Biochemist: The target is an AraC family transcriptional regulator from Paenibacillus macquariensis: TFANQDSNLVLQLLQEMDQQAGQMNRVVAIAQEFIMEHYNEDSTLGKVSGIVHLSEGYFSTLFSNAVGETFKEFVTKVRMKKAMESMKKEPYLKIYEIAERTGYASTEHFSRVFKKATGVSPNQFMRSVSK

The starting binder is a nanobody: QVQLVESGGGLVQAGGSLRLSCAASGRTSSIATMGWFRQAPGKEREFVAAILLKVGFTYYADSVKGRFTISRDNAKNTVYLQMNSLKPEDTAVYYCAAEEPTDDDDDDEPYEYWGQGTQVTVSS

The predicted pose of the binder on its target:
């Protein structure tokens, strides 16, 4: 009857929606994995959107909706986490070396971003973790 | 002005656990880092653990790594120190401390704000 046909159609639609959701989850997971390996490079958004065969604009919207923050915000967070881990593991490194390793050509730019993200300057953090 | 109040100290047998709390009040939005220090009788105060409040990054003294965990609840302006596998050597007065950010390259002064301390005694 109509009830049986409607139920079957609804199940088909739910299955198709689940497959699409799974594919979008994979796109986001690929992007996050790429960022974890390439966070220190230029043009990361362009590279990832190219890998998943999406326009930069569409990919940016997809990513921010799925992750809850923009692509740039996520990359910055990864860079700052890697910077803090490097400072803790290798307290003898100079700030410019850490900036370079995390994708910043300017130590001044790195320090500004680091303080905004963590609440302390790189020098203050480095002294704290060396104790 | 920031005020820090510790709680949770007490007497515990070796191998046991305690959780310390430090509640911050006053101008707490200016605090970047909170931490724990301890001082045993006749010894100098020593660093135990700290956490950057904005991002939750933690670091520890070697003597407590793997046994102690510092954590935060920013909504309550409170940090915690979970102390597991306690040893008699952990017996001390434990102090909460807090530090504001500084941009001064030559500013090496440690934490500006301190609690009154809470006693932890670990019996064998």
């Amino acid at each position: 009857t109509f009830a049986n046909q409607d139920s079957n159609l609804v199940l088909q639609l739910l299955q198709e929606m689940d497959q699409q959701a799974g594919q979008m989850n994979r796109v986001v997971a690929i992007a996050q994995e790429f960022i974890m390996e390439h966070y220190n490079e230029d043009s990361t958004l362009g590279k990832v959107s190219g890998i998943v065969h999406l326009s930069e604009g569409y990919f940016s919207t997809l990513f921010s909706n799925a992750v809850g923050e923009t692509f740039k915000e996520f990359v910055t967070k990864v860079r700052m986490k890697k910077a803090m881990e490097s400072m803790k593991k290798e307290p003898y490194l100079k700030i410019y070396e850490i900036a370079e390793r995390t994708g910043y050509a300017s130590t001044e730019h790195f320090s500004r971003v680091f303080k905004k993200a963590t609440g302390v300057s790189p020098n203050q953090f480095m002294r704290s973790v060396s104790k | 002005q920031v005020q820090l109040v510790e709680s949770g100290g007490g007497l515990v047998q070796a191998g046991g656990s305690l959780r310390l709390s430090c509640a911050a009040s006053g101008r707490t939005s200016s605090i970047a880092t909170m931490g724990w220090f301890r001082q045993a009788p006749g010894k100098e105060r020593e660093f135990v653990a700290a956490i950057l409040l904005k991002v939750g990054f933690t670091y520890y003294a070697d003597s407590v790594k793997g046994r102690f965990t510092i954590s935060r609840d920013n909504a309550k302006n409170t940090v915690y120190l979970q102390m597991n596998s306690l040893k008699p050597e952990d017996t001390a007065v434990y102090y909460c401390a807090a530090e504001e950010p500084t941009d001064d390259d030559d500013d090496d002064e440690p934490y500006e704000y301190w609690g009154q301390g809470t006693q932890v005694t670990v019996s064998s």

Where do they meet?

Structural biologist: On a mostly helical surface around target M84 and the stretch from K115 to V129. The binder's CDR2 loop covers M84, T118 and F125, while its acidic CDR3 reaches K115, N123, Q124 and R127. Numbering is sequential along each chain, with no antibody scheme. All structures and binding effects here come from prediction, not laboratory measurement.

Biochemist: The first trial combines E100H and D103F in CDR3. What do they replace?

Structural biologist: Binder E100 hydrogen-bonds through its backbone to target Q124, and D103 forms a salt bridge with target K115. Predicted binding is weaker. The variant has no reliable placement, and this pair alone cannot show which mutation is responsible.

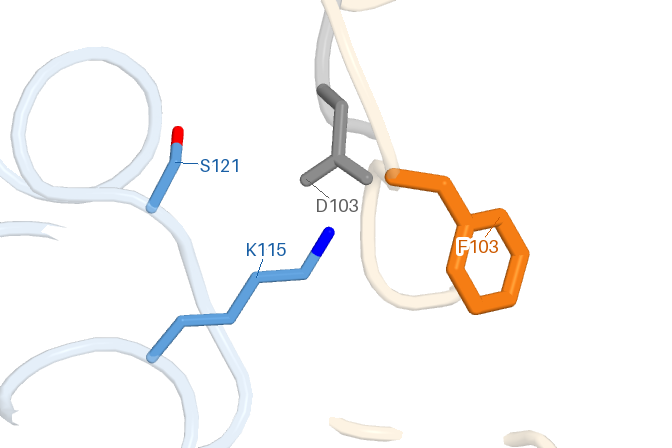
D103F beside target K115 and S121, with the old side chain gray, the new one orange and target residues blue. Dashes in these pictures mark polar contacts in a single prediction; only those that persist from model to model count as bonds in the text.

Biochemist: What about D103F alone, replacing that same partner of K115?

Structural biologist: That is also a predicted loss, with an uncertain pose. Phenylalanine cannot pair with lysine's charge, which may explain both results.

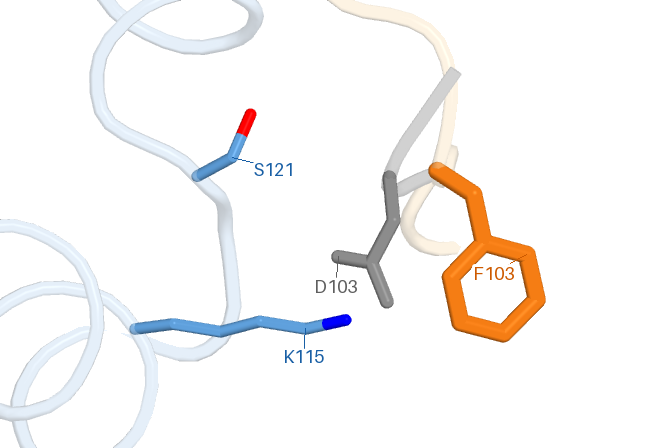
D103F laid onto the earlier pose, near target K115 and S121.

Biochemist: How does A32E in CDR1 fare?

Structural biologist: The alanine grazes target G119 and V120. With glutamate, predicted binding weakens. No dependable pose emerges, but a longer, charged side chain may fit poorly against this uncharged loop.

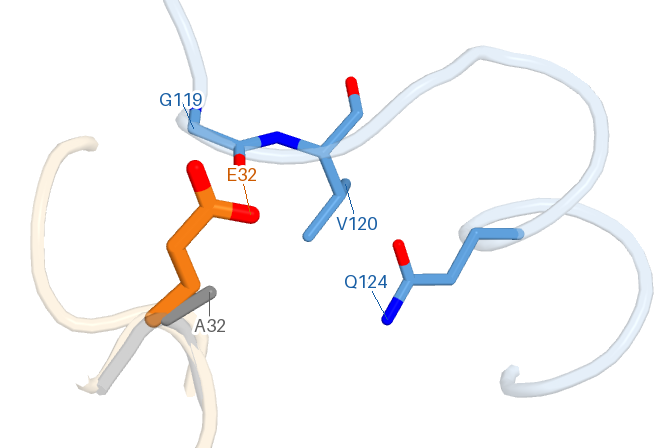
A32E laid onto the earlier pose, near target G119, V120 and Q124.

Biochemist: And F57R in CDR2?

Structural biologist: The ring rests against target M84, E85 and F125. Replacing it brings a predicted loss and leaves the placement unclear. Arginine could in principle pair with E85, but the methionine and phenylalanine probably favor a nonpolar neighbor.

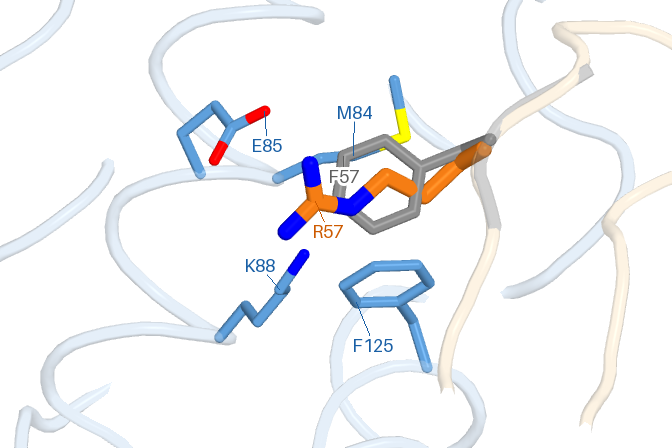
F57R laid onto the earlier pose, near target M84, E85, K88 and F125.

Biochemist: What does T102Y do?

Structural biologist: Binder T102 lies against target Q124 and hydrogen-bonds to it through the backbone. Predicted binding is stronger, so this becomes the incumbent, the best design so far and the base for further mutations. Tyrosine keeps those contacts. Binder L52 gains target V120, and D104 gains S121 and N123, while D103 loses its salt bridge and D105 its bonds to target N123 and R127. The benefit may come from the loop resettling.

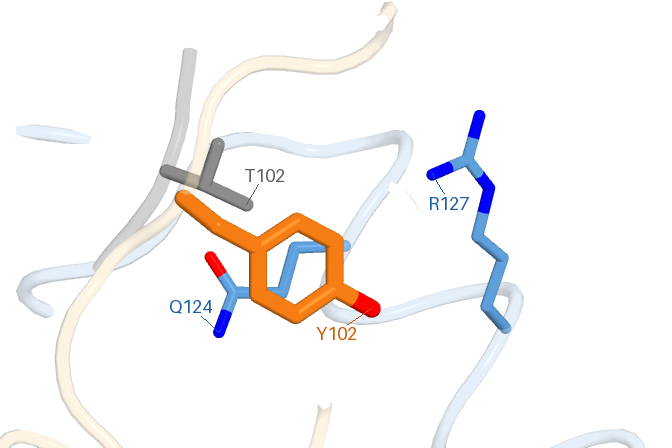
T102Y with target Q124 and R127.

Biochemist: With that tyrosine in place, what happens with V55S?

Structural biologist: The valine touches target M84. Serine produces a large predicted loss, with no trustworthy pose. A small polar group is probably a poor substitute for valine's hydrocarbon against methionine.

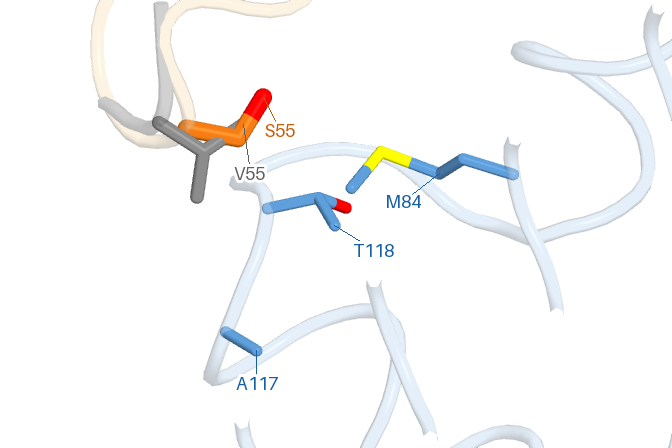
V55S laid onto the earlier pose, near target M84, A117 and T118.

Biochemist: And K54V together with Y102S?

Structural biologist: Binder K54 hydrogen-bonds to the backbone of target K116 and lies along A117 and T118, while Y102 holds target Q124. Predicted binding is much weaker, and the pose is unresolved. Valine cannot make lysine's hydrogen bond, and serine offers little packing surface, so either could contribute.

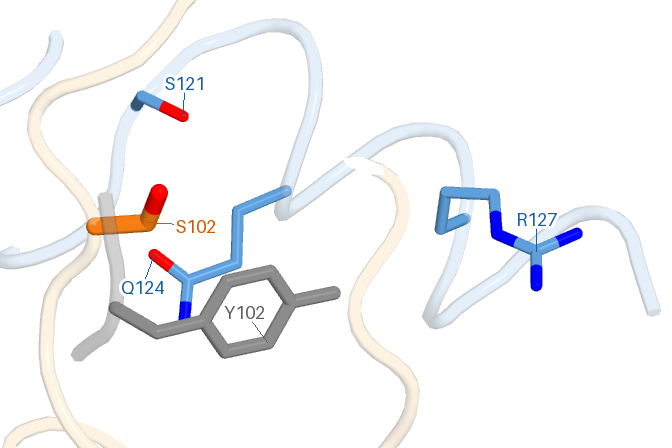
Y102S with target S121, Q124 and R127.

Biochemist: What about Y102K with D104Y?

Structural biologist: Alongside Y102's contact with target Q124, binder D104 hydrogen-bonds to target S121 and N123, and through its backbone to R127. The predicted loss is large. Without a reliable pose, I can only suggest that a bulky ring disrupts this polar network, or that lysine is unfavorable near the positive R127.

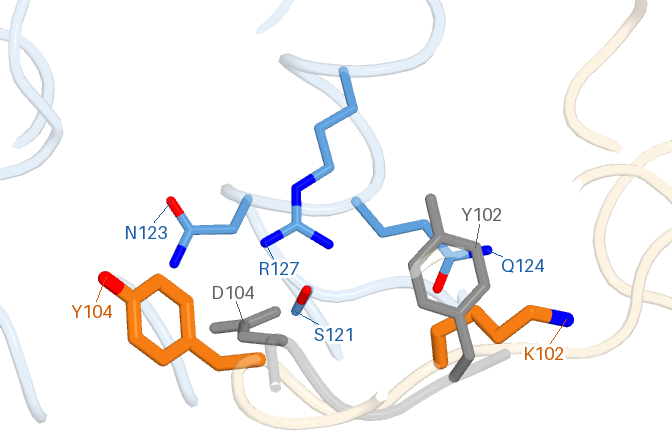
D104Y and Y102K laid onto the earlier pose, near target S121, N123, Q124 and R127.

Biochemist: How does A32F with F57I compare?

Structural biologist: Binder A32 skims target G119 and V120, and F57 contacts target M84, E85, K88 and F125. The pair greatly weakens predicted binding, and the variant cannot be placed with confidence. Crowding at 32 and reduced packing at 57 are both plausible.

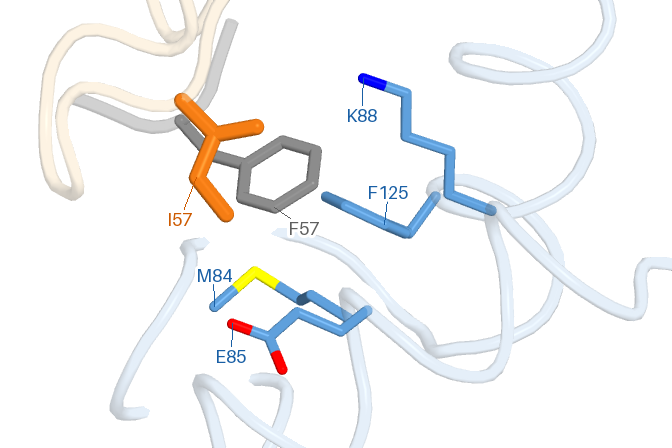
F57I with target M84, E85, K88 and F125.

Biochemist: And L52F with P110G?

Structural biologist: Binder L52 sits against target T118, V120 and F125, while P110 has no lasting target contact. This is a predicted gain, and both mutations join the incumbent. F52 keeps V120 and F125 and trades T118 for V129. G110 makes no steady contact either, and binder E99 loses its hydrogen bond to Q124. The ring may cover the nonpolar patch better, though glycine could also help by loosening CDR3.

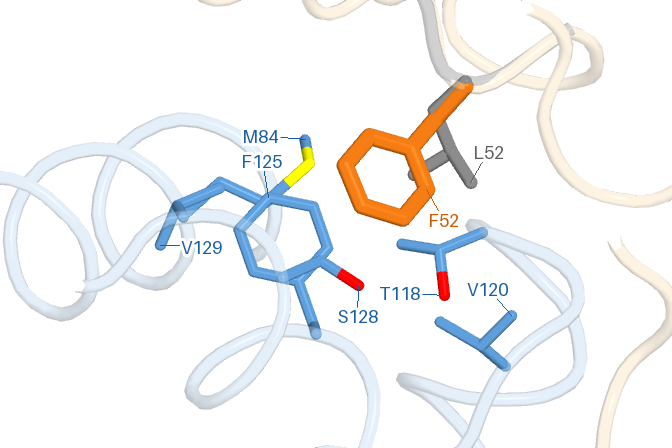
L52F with target M84, T118, V120, F125, S128 and V129.

Biochemist: What comes of E100K with D104L?

Structural biologist: E100's backbone bonds to target Q124, and D104 bonds to target S121 and N123. Predicted binding is far weaker, with no settled pose. Leucine cannot supply aspartate's hydrogen bonds, and the pair makes CDR3 less negative near target R127. Either effect might matter.

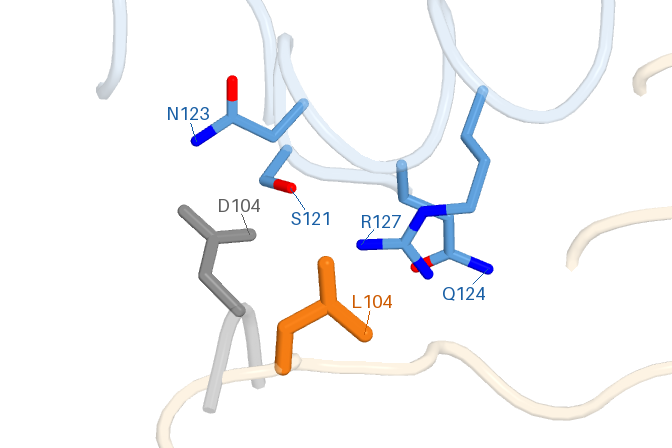
D104L laid onto the earlier pose, near target S121, N123, Q124 and R127.

Biochemist: And P101A?

Structural biologist: The proline brushes target G119, V120 and Q124. Predicted binding is essentially unchanged, so the incumbent stays. Alanine makes the same light contacts, suggesting that the proline ring is dispensable.

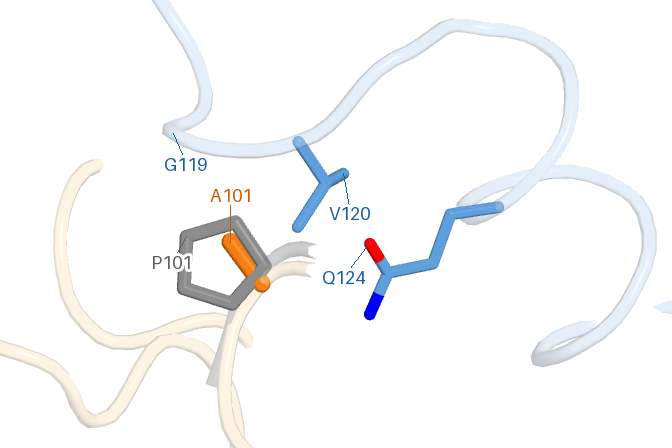
P101A with target G119, V120 and Q124.

Biochemist: What happens in the trial pairing V55E with E99F?

Structural biologist: Binder V55 rests on target M84 and T118, while E99 only just reaches target Q124 and S128. Predicted binding is about level, and neither mutation is kept. The pose changes, however, with E55 against target K81 and F99 against G119. This therefore says little about whether glutamate suits valine's original spot.

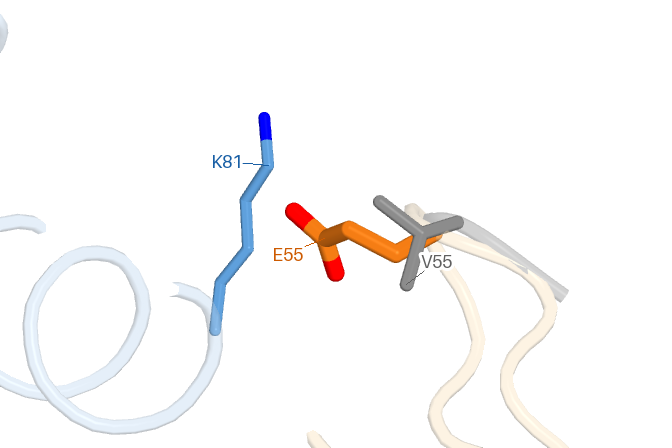
V55E near target K81, with the old binder laid onto the new pose.

Biochemist: Y102T restores the starting residue. How does it compare with the incumbent?

Structural biologist: Here Y102 has its packing and backbone bond with target Q124, plus a hydrogen bond to R127. Reverting causes a large predicted loss. Yet threonine keeps those contacts and adds a bond to Q124, as does binder E99. The contacts do not explain this result.

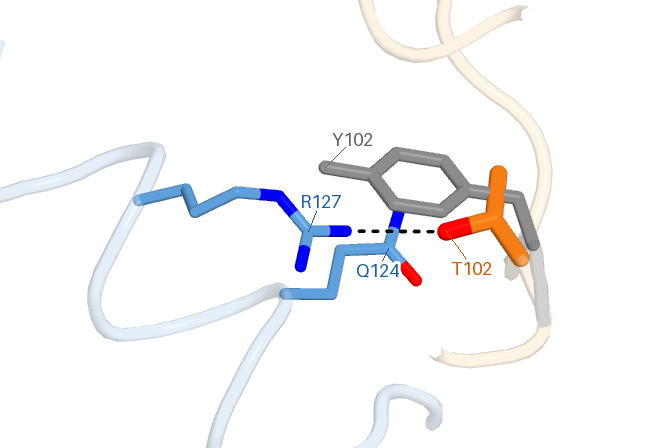
Y102T with target Q124 and R127.

Biochemist: What about T33I in CDR1?

Structural biologist: The threonine has no consistent contact with the target. Predicted binding strengthens, and I33 enters the incumbent. It only grazes target Q124 and S128, so the benefit may be indirect, perhaps through support for neighboring binder loops.

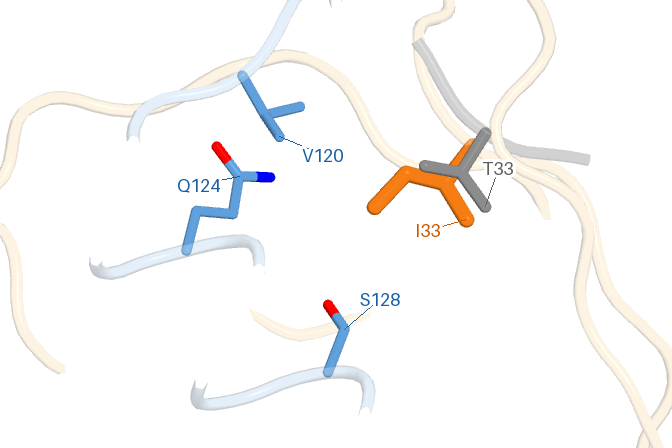
T33I with target V120, Q124 and S128.

Biochemist: And V55L?

Structural biologist: Valine still lies against target M84 and T118. Leucine makes predicted binding much weaker. It keeps M84 but loses T118, while binder F52 loses a contact with target S128 and F57 gains E85. Since both serine and leucine fare poorly, this spot probably favors a nonpolar side chain of valine's compact, branched shape.

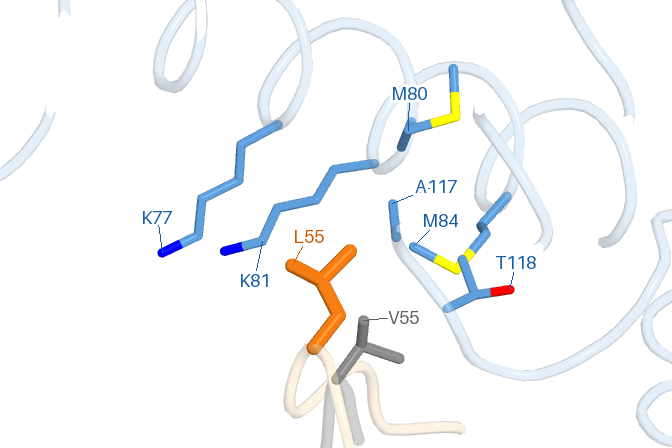
V55L with target K77, M80, K81, M84, A117 and T118.

Biochemist: How do F57W and D107E fare together?

Structural biologist: Binder F57 contacts target M84, K88 and F125, while D107 has no stable target partner. The result is a large predicted loss. Tryptophan touches M84 and E85 but gives up K88 and F125. E107 remains unengaged, though binder D108 gains a salt bridge with target R127. Poor fit of the larger ring is plausible, but neither mutation is isolated.

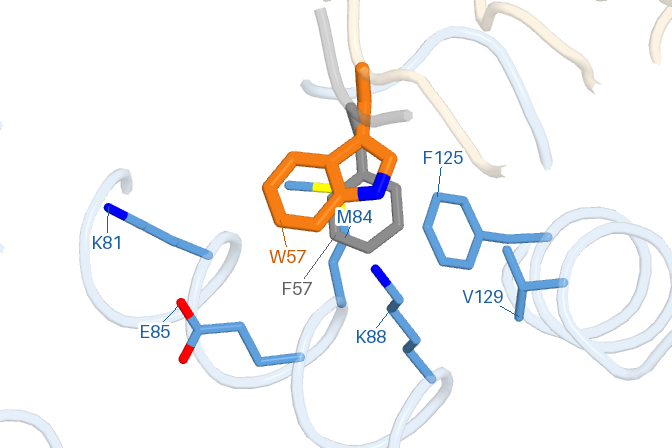
F57W with target K81, M84, E85, K88, F125 and V129.

Biochemist: And F57I alone, against that same M84, K88 and F125 patch?

Structural biologist: Predicted binding is weaker. Isoleucine keeps K88 and F125 but loses M84, while the backbone of binder T58 gains a hydrogen bond to K88. Phenylalanine seems better shaped to span the whole patch.

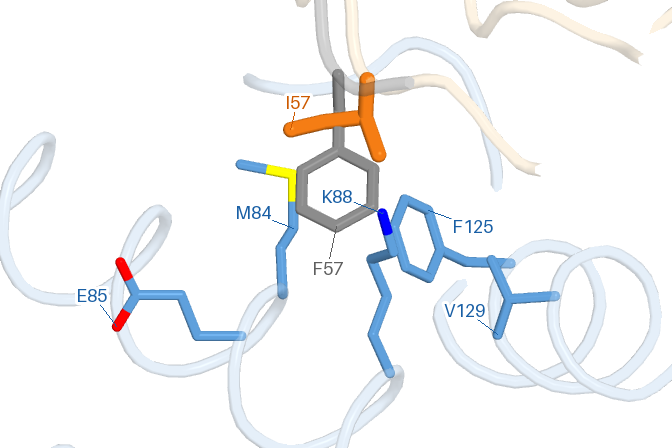
F57I with target M84, E85, K88, F125 and V129.

Biochemist: Which design comes out best overall?

Structural biologist: The one carrying T33I, L52F, T102Y and P110G, whose predicted binding is much stronger than the starting design's: QVQLVESGGGLVQAGGSLRLSCAASGRTSSIAIMGWFRQAPGKEREFVAAIFLKVGFTYYADSVKGRFTISRDNAKNTVYLQMNSLKPEDTAVYYCAAEEPYDDDDDDEGYEYWGQGTQVTVSS

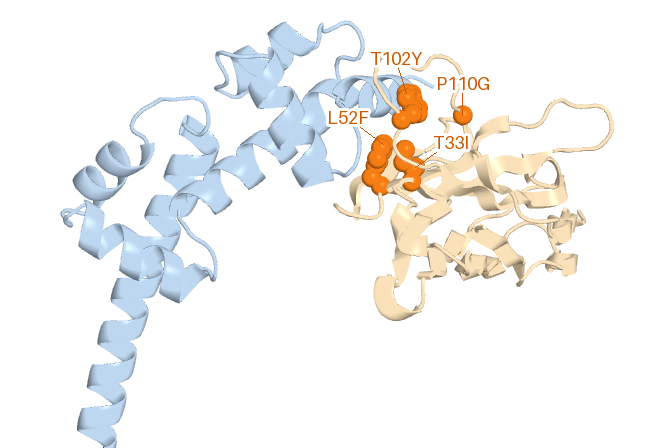
The whole final complex, with the target pale blue, the binder pale orange and side chains that differ from the start as orange spheres.

Biochemist: So what does this target want from a binder?

Structural biologist: The predictions favor a closely fitted, largely nonpolar CDR2. In the confidently modelled final interface, binder F52 covers target V120, F125, S128 and V129, compact V55 meets M84 and T118, and F57 spans M84, K88 and F125. Binder Y59 lies on S128 and V129, and K54 bonds to the backbone of K116.

In CDR3, they favor backbone bonds from E100 and Y102 to target Q124, tyrosine over threonine at 102, and probably a small polar side chain like D104 beside target S121 and N123. Isoleucine is favored at binder position 33 despite little contact. The evidence for F52, K54, E100 and D104 comes from paired mutations, and Y59 is untested.

The predictions argue against serine or leucine at 55, arginine or isoleucine at 57, and glutamate at 32. Tryptophan at 57 and replacing CDR3's contacting aspartates with hydrophobic residues also look unfavorable.